Edits to a minibinder against a Saprospiraceae outer membrane protein

The target was an outer membrane protein beta-barrel domain-containing protein from a Saprospiraceae bacterium.

Target sequence: MRFSYTQILIVAFFLLSYFNASAQFQFGGGMKFNTNNQFKALGLNAKIGKDISEKFDINVDVAYYLATKASWSFDFNLHYRLFNLDDKLILNPTAGINFTRTDFDKDSNSVLNNSLNLGVSLRVPTDKYTYYIEPQWILDNGQFVFSVGVLYPTISR

Starting binder sequence: SLRRELRRLRRLFRRLFRRAAARGDAEEVAIAIALIFMASVLLNEPDSPEMQEVVRYYERRRERGEMSEQERHQYRQFLIFLALLRAYVAAQRQ

Computed backbone of the complex, before any changes:
Amino acid sequence: MRFSYTQILIVAFFLLSYFNASAQFQFGGGMKFNTNNQFKALGLNAKIGKDISEKFDINVDVAYYLATKASWSFDFNLHYRLFNLDDKLILNPTAGINFTRTDFDKDSNSVLNNSLNLGVSLRVPTDKYTYYIEPQWILDNGQFVFSVGVLYPTISR
Amino acid sequence: SLRRELRRLRRLFRRLFRRAAARGDAEEVAIAIALIFMASVLLNEPDSPEMQEVVRYYERRRERGEMSEQERHQYRQFLIFLALLRAYVAAQRQ
Repeated sequence: MRFSYTQILIVAFFLLSYFNASAQFQFGGGMKFNTNNQFKALGLNAKIGKDISEKFDINVDVAYYLATKASWSFDFNLHYRLFNLDDKLILNPTAGINFTRTDFDKDSNSVLNNSLNLGVSLRVPTDKYTYYIEPQWILDNGQFVFSVGVLYPTISR
Repeated sequence: SLRRELRRLRRLFRRLFRRAAARGDAEEVAIAIALIFMASVLLNEPDSPEMQEVVRYYERRRERGEMSEQERHQYRQFLIFLALLRAYVAAQRQ
């Protein structure tokens, strides 16, 4: 079973439209490292986050991997704020959907894969920014992705 | 299969929805409804029992005058995207 782009767009726009007012937007980015042996690559990402309640936020994440074959990754993630260690470290179990497009130069057309992902977002809020470290497991091909970066403005307490 | 697991998750989300509604926790209800909707989009099942239950929940609250401004907005967006999903599913059958 594969999800269509239309299904993903419906989900994305629904979430952005359904949760609004009082919600905080965050913008950011950083680096990703895909550790899969068949696609070991460093990437740069941009992230938009939105708090949808006291316990949940959503993130849309677009990454471009600096591999010899140009590749894109697109993630929709739901984060659950499991617990907050003295406002210094926030632990967020994460679930979502990953789309990875790999543009091999050749004989074949680009390959688009979609999968569920599971992970954790560890967040360290400061006065201006929230730093994050996000290990994630993309289930379909057993890809492990390690992300680090920042979000602005910082998480409201 | 993936479809079977997604249907299992949607049933779990319905249980979370019912629990949140019983507690009167509007934020948790909204999240549970969004999870039910997401699962129904991914399954291409806009008229599942879970989706029908969400509509009945919103309509009863509207009839009783219990909807906040935020809930009215949420229900309007829910109906718009439900209509879009229905149109998409109908187009797939052509």

All structures and effects on binding described here are computed estimates, not measured results.

Step 1. Y58L replaced a tyrosine in binder helix 3 that hydrogen-bonded to target Y18. The variant was predicted to be affinity-preserving, and the starting design remained the parent sequence. L58 kept no stable contact with the target, so the hydrogen bond appeared dispensable, perhaps because other binder residues also held target Y18.

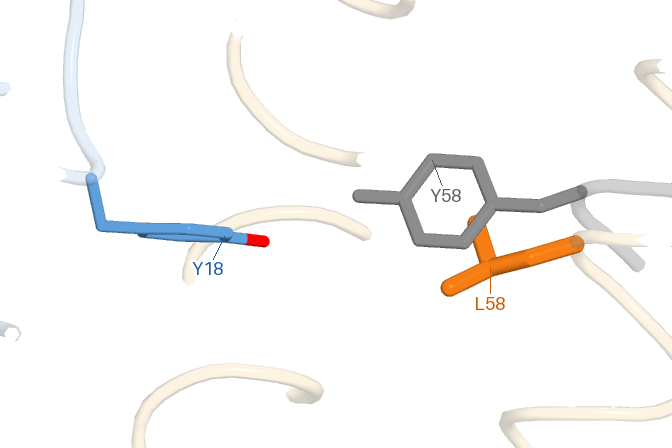
Y58L beside target Y18, with the old side chain in gray, the new one in orange and target residues in blue. Each close-up shows one of several predicted models, with close polar atoms joined by dashes; a bond that most other predictions lack is treated as absent in the text.

Step 2. Q74V+F78R changed binder helix 4, where Q74 lay against target Y18 and F78 grazed target F14 and Y18. The pair left a much weaker binder in the prediction and was discarded. The variant could not be placed on the target with confidence. A charge beside aromatic rings or the loss of the glutamine could have been responsible.

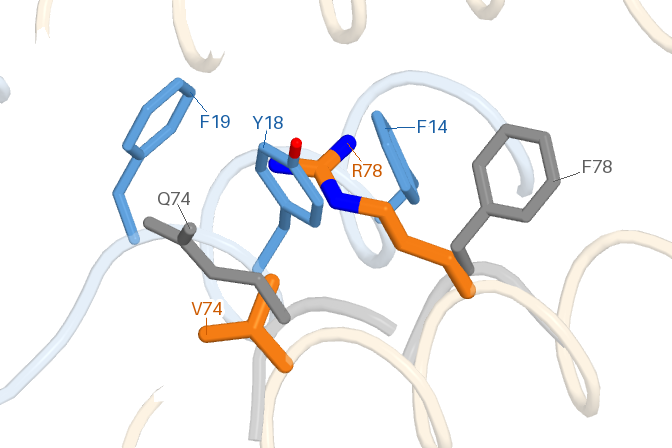
Q74V+F78R laid onto the earlier design's pose, with target F14, Y18 and F19.

Step 3. N44A+F81A removed a hydrogen bond from binder loop residue N44 to target Q7, and a ring in helix 4 that covered target F13, F14 and S17. The modelled binder ranked alongside the parent sequence, which was retained. A44 only brushed Q7, while A81 still reached both phenylalanines. Binder E27 and Q77 gained hydrogen bonds to target S53 and S17, which may have offset the losses.

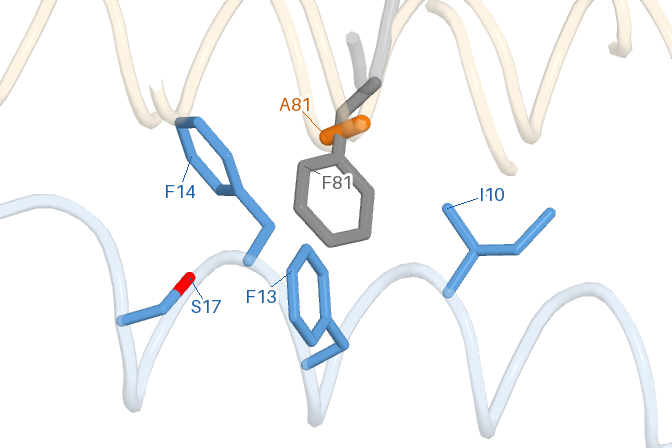
F81A with target I10, F13, F14 and S17.

Step 4. I31A+Y88E altered binder I31 in helix 2, which contacted target F19, I52 and F56, and Y88 in helix 4, which hydrogen-bonded to target S4 and rested on T6 and Q7. The variant was predicted to be affinity-enhancing and became the parent sequence. A31 retained only F56, while E88 kept the S4 bond and the T6 contact. Binder D25 gained a salt bridge to target K55, E27 a hydrogen bond to target S53, and L9 a contact with target L116. The smaller side chains may have let the binder settle differently, although neither edit was tested alone.

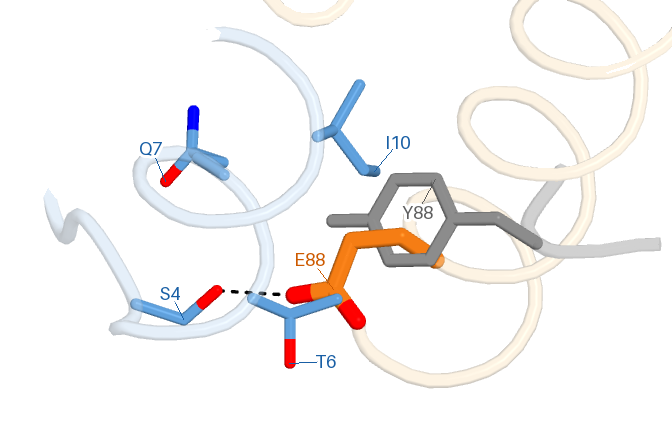
Y88E with target S4, T6, Q7 and I10.

Step 5. R3S+L35F changed binder R3 in helix 1, which lay against target M1, and L35 in helix 2, which met target strand residue L78. The edits left a binder of lower predicted affinity and were dropped. S3 scarcely reached M1, and F35 stayed on L78. Binder F81 and L84 both lost target I10, suggesting that one of the edits had shifted the packing of helix 4.

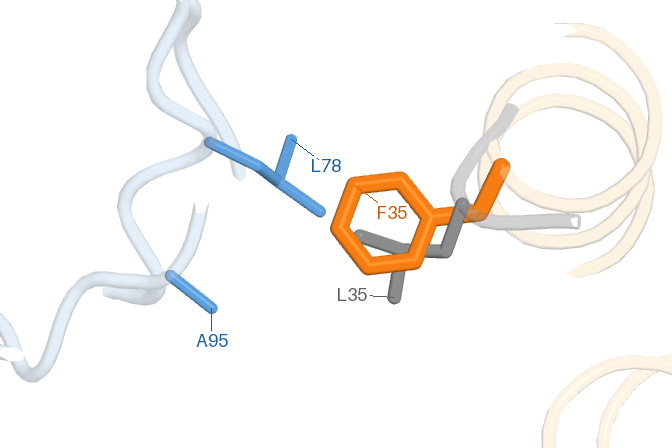
L35F with target L78 and A95.

Step 6. E27R+F37M replaced two residues in binder helix 2: E27, hydrogen-bonded to target S53, and F37, seated on target I10 and F14. With these edits, the binder was expected to rank below the parent sequence, which stayed in place. R27 touched S53 without the bond, and M37 kept only F14. Binder D25 and E28 lost their salt bridges to target K55. A positive charge probably suited this lysine-bearing patch poorly, and the missing ring may have added to the cost.

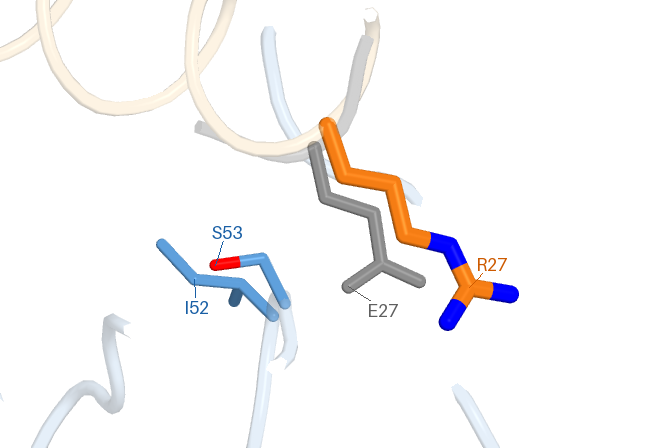
E27R with target I52 and S53, the old binder laid onto the new pose.

Step 7. A34L+H73I changed binder A34 in helix 2, which touched target F19, and H73 in helix 4, which hydrogen-bonded to the backbone of target S17 and contacted N20. The variant was computed to be affinity-lowering and was not kept. L34 reached target F14, L15 and Y18, but I73 had no lasting contact. Isoleucine has no side-chain hydrogen-bonding group, and the added packing at position 34 may not have made up for that.

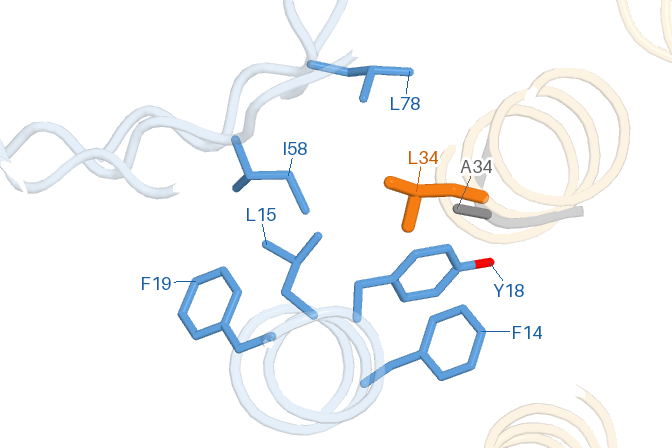
A34L with target F14, L15, Y18, F19, I58 and L78.

Step 8. A31V+E88H revisited binder A31, which rested on target F56, and E88, which hydrogen-bonded to target S4 and touched T6. The pair left a weaker predicted binder and was set aside. V31 only skimmed target F19, I52 and L78, while H88 kept T6 without the S4 bond. Binder E28 also lost target F56. Branching at position 31 may have hindered close approach, but its effect could not be separated from the lost bond.

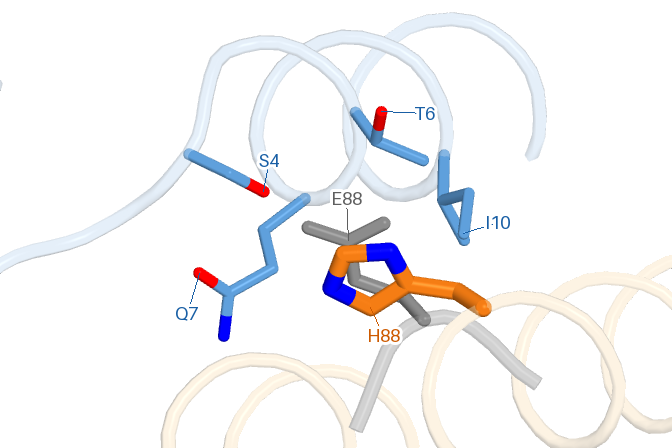
E88H with target S4, T6, Q7 and I10.

Step 9. E28D+A34W altered binder helix 2, where E28 formed a salt bridge with target K55 and touched F56, and A34 contacted target F19. The binder was predicted to rank level with the parent sequence, so neither edit was carried forward. D28 kept the salt bridge, and W34 spread across target F14, L15, Y18, F19, L78 and G96. There seemed to be room for a large ring, but it may have displaced its neighbours, since binder L35 lost target L78 and M38 lost target L15.

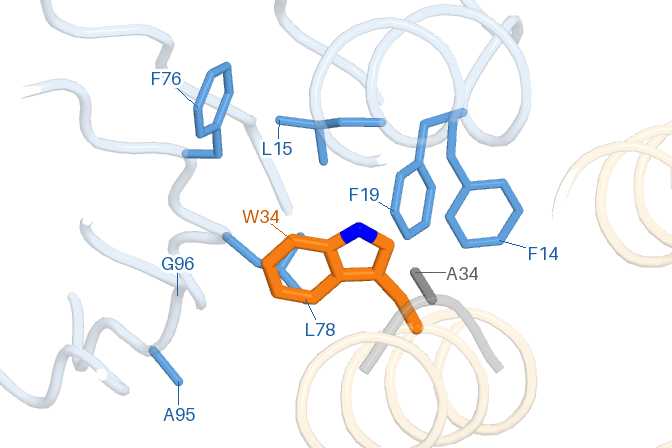
A34W with target F14, L15, F19, F76, L78, A95 and G96.

Step 10. L35A+H73L replaced binder L35, which contacted target L78, and H73, which bonded to the target S17 backbone and touched N20. The variant was predicted to be strongly affinity-lowering and was discarded. Neither new residue held a stable contact, and the links from binder D25 and E27 to target K55 and S53 disappeared. Removing a hydrophobic contact and a polar anchor together probably loosened the fit.

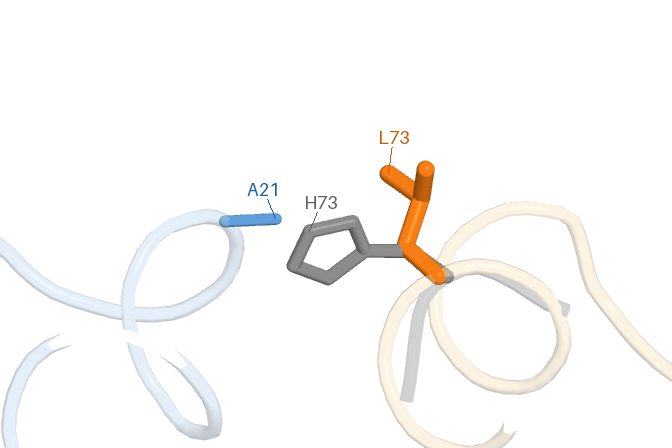
H73L with target A21, the old binder laid onto the new pose.

Step 11. A34P changed only the binder alanine in helix 2 that touched target F19. It left a weaker binder in the model and was not adopted. P34 contacted target F14, Y18 and F19, but binder L9, D25 and E27 lost their interactions with target L116, K55 and S53. Proline lacks the backbone hydrogen that a helix needs for regular bonding, so it may have distorted helix 2.

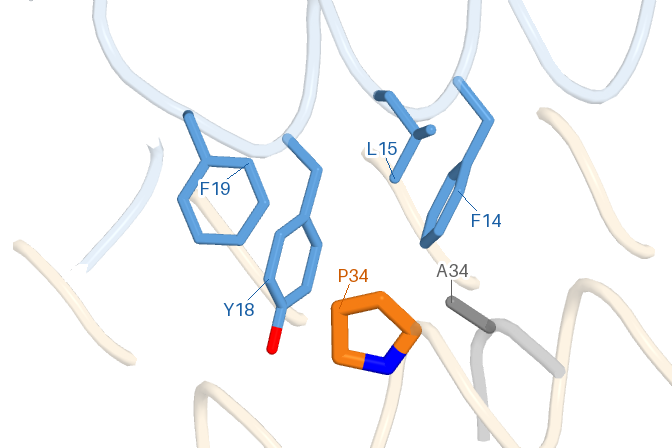
A34P with target F14, L15, Y18 and F19.

Step 12. D25L+L42F changed binder loop residue D25, salt-bridged to target K55, and L42 in helix 2, which lay on target I97, F99 and N114. The computed affinity fell below that of the parent sequence, which was retained. L25 made no persistent contact, while F42 reached target F3, V11, F76, I97 and F99. Binder E27 and E28 also lost their polar links to target S53 and K55. Disruption of this acidic cluster plausibly outweighed any benefit from the ring.

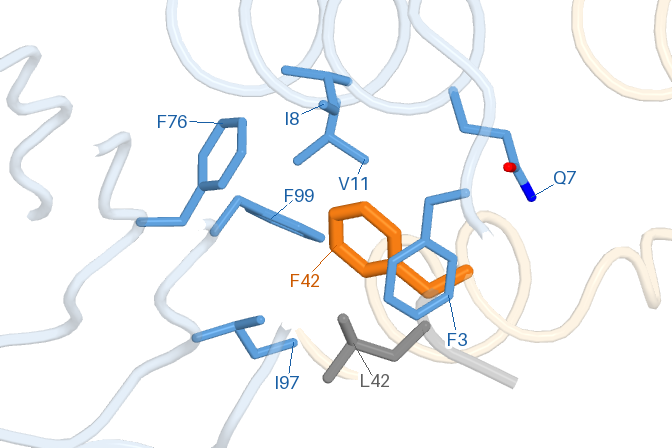
L42F with target F3, Q7, I8, V11, F76, I97 and F99.

Step 13. E27H replaced the glutamate in binder helix 2 that hydrogen-bonded to target S53. The variant was predicted to be affinity-lowering and was dropped. H27 still touched S53 but formed no bond, and both neighbouring salt bridges to target K55 were lost, as with arginine in step 6. This single edit suggested that E27 helped hold the whole acidic cluster against the target.

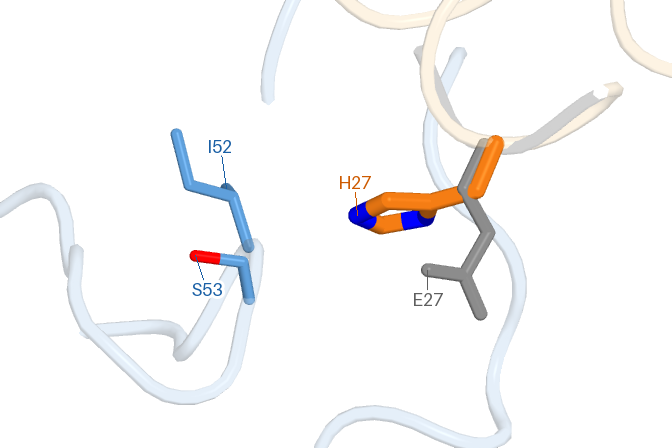
E27H with target I52 and S53, the old binder laid onto the new pose.

Step 14. L43V+F81S changed binder L43 in helix 2, which grazed target M1, and F81 in helix 4, which covered target I10, F13, F14 and S17. The pair left a stronger predicted binder, which became the parent sequence. V43 had no regular target contact, and S81 touched only F14. Binder L42 gained a backbone hydrogen bond to target N114, Q77 bonded to target S17, and F78 met target Y18. Less bulk may have allowed closer seating, but the neutral result in step 3 gave no ground for crediting a small residue 81 alone.

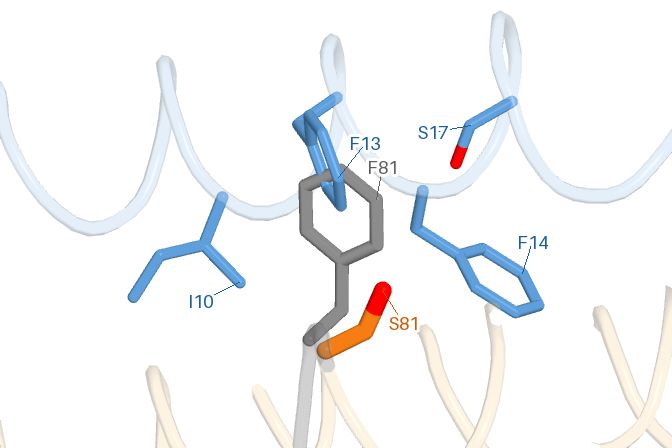
F81S with target I10, F13, F14 and S17.

Step 15. F37L+Q74L replaced binder F37 in helix 2, seated on target I10 and F14, and Q74 in helix 4, beside target Y18. The binder was expected to rank far below the parent sequence, and the edits were discarded. No reliable bound arrangement emerged, so contacts could not explain the result. Both positions had also been changed in earlier variants with lower predicted affinity.

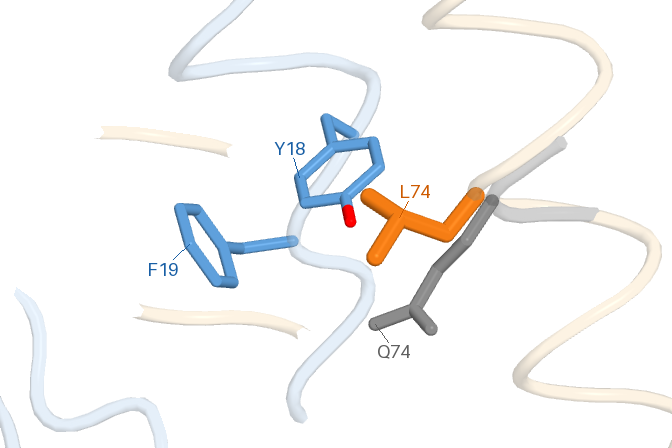
Q74L laid onto the earlier design's pose, with target Y18 and F19.

Step 16. F37Q changed only the binder ring that lay on target I10 and F14. The variant was computed to be strongly affinity-lowering and was not kept. Q37 retained F14 but lost I10, as methionine had. A polar amide probably suited this hydrophobic face of the target helix poorly. Since the variants carrying methionine and leucine also fared worse, the broad aromatic shape may have mattered as well.

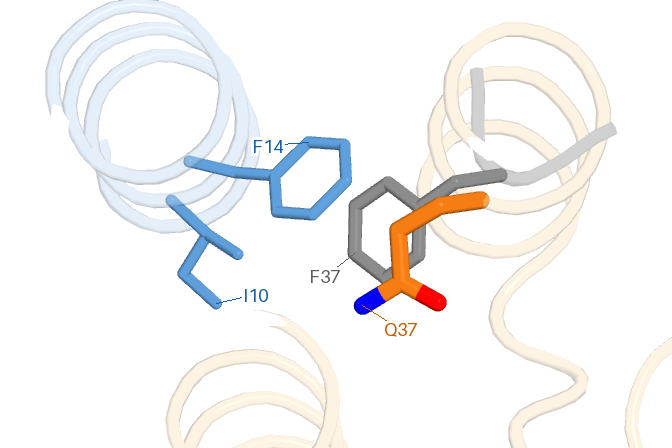
F37Q with target I10 and F14.

Step 17. I33D+Q74F changed binder I33 in helix 2 and Q74 in helix 4, both of which contacted target Y18. The edits left a much weaker binder in the prediction and were dropped. F74 stayed on Y18, whereas D33 made only slight contact with target F14, and binder L42 lost its backbone bond to target N114. A carboxylate among aromatic rings was probably costly. All three hydrophobic replacements of Q74 had accompanied large predicted losses, though always with a second edit.

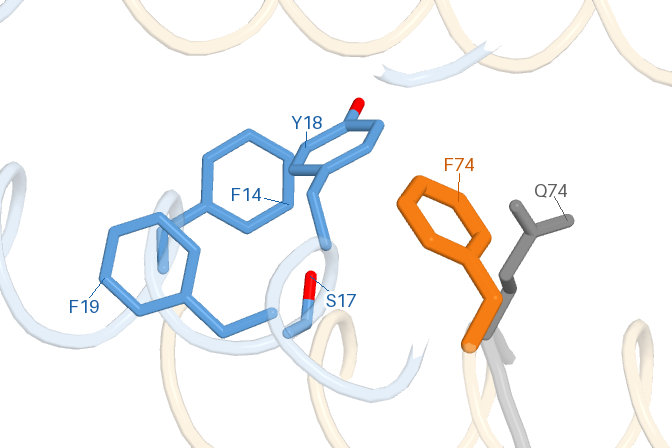
Q74F with target F14, S17, Y18 and F19.

Step 18. L42Y replaced the leucine in binder helix 2 that contacted target I97, N114, S115 and L116 and hydrogen-bonded through its backbone to N114. The binder was predicted to rank above the parent sequence, and the edit was kept. Y42 lay along N114, S115 and L116, giving up I97 and the backbone bond. In helix 1, binder L2, L9 and F13 gained contacts with target L139, L118 and A95, respectively. Tyrosine may have suited this partly polar strand and helped bring helix 1 against the barrel. Phenylalanine in step 12 had a different parent sequence and a second edit, so it did not isolate the role of the hydroxyl.

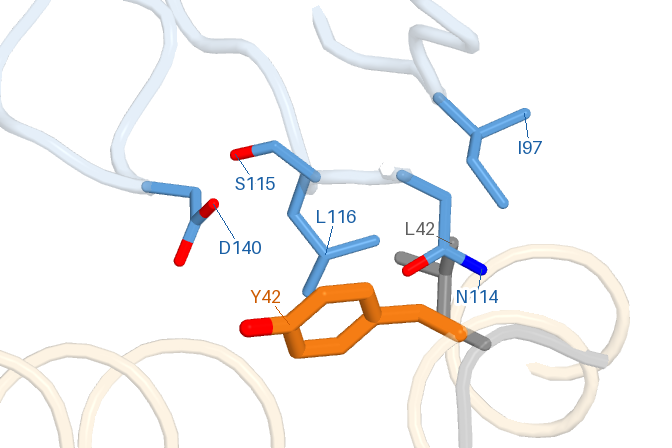
L42Y with target I97, N114, S115, L116 and D140.

The best design carried I31A+L42Y+L43V+F81S+Y88E. It ranked far above the starting design in predicted binding, and its interface was modelled with confidence.

Final binder sequence: SLRRELRRLRRLFRRLFRRAAARGDAEEVAAAIALIFMASVYVNEPDSPEMQEVVRYYERRRERGEMSEQERHQYRQFLISLALLRAEVAAQRQ

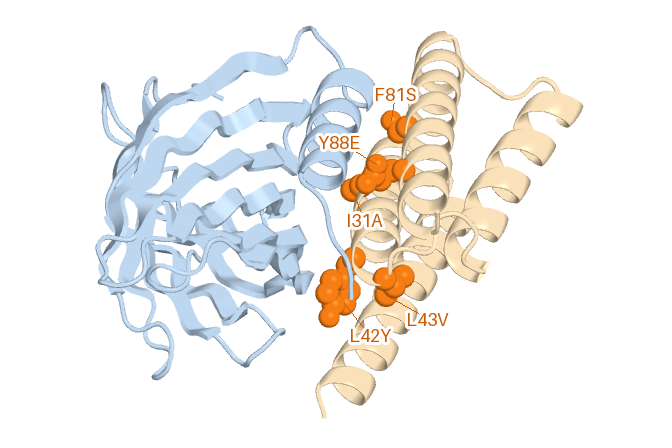
The final complex, with the target in pale blue, the binder in pale orange and side chains that differ from the start as orange spheres.

The predictions favored a binder that gripped both the target's N-terminal helix and the adjacent strands. Single edits gave the clearest support to phenylalanine at binder position 37 against target I10 and F14, glutamate at 27 beside target S53, and tyrosine at 42 along target N114 to L116. Paired edits suggested keeping acidic residues at binder 25 and 28 for target K55, and hydrophobic I33 and L35 for target Y18 and L78. They also supported binder Q74 beside target Y18, and hydrogen-bonding side chains at 73 and 88 for the target S17 backbone and S4. Small residues at binder 31 and 81 were compatible with the predicted gains, and the hydrogen bond from Y58 appeared optional.

The predictions disfavored proline at binder position 34, loss of the ring at 37, and arginine or histidine at 27. Less certainly, they disfavored charges beside target F14 and Y18, and hydrophobic replacements at binder 25, 73 and 74. Extra bulk brought no reliable predicted benefit when it came with the loss of existing contacts.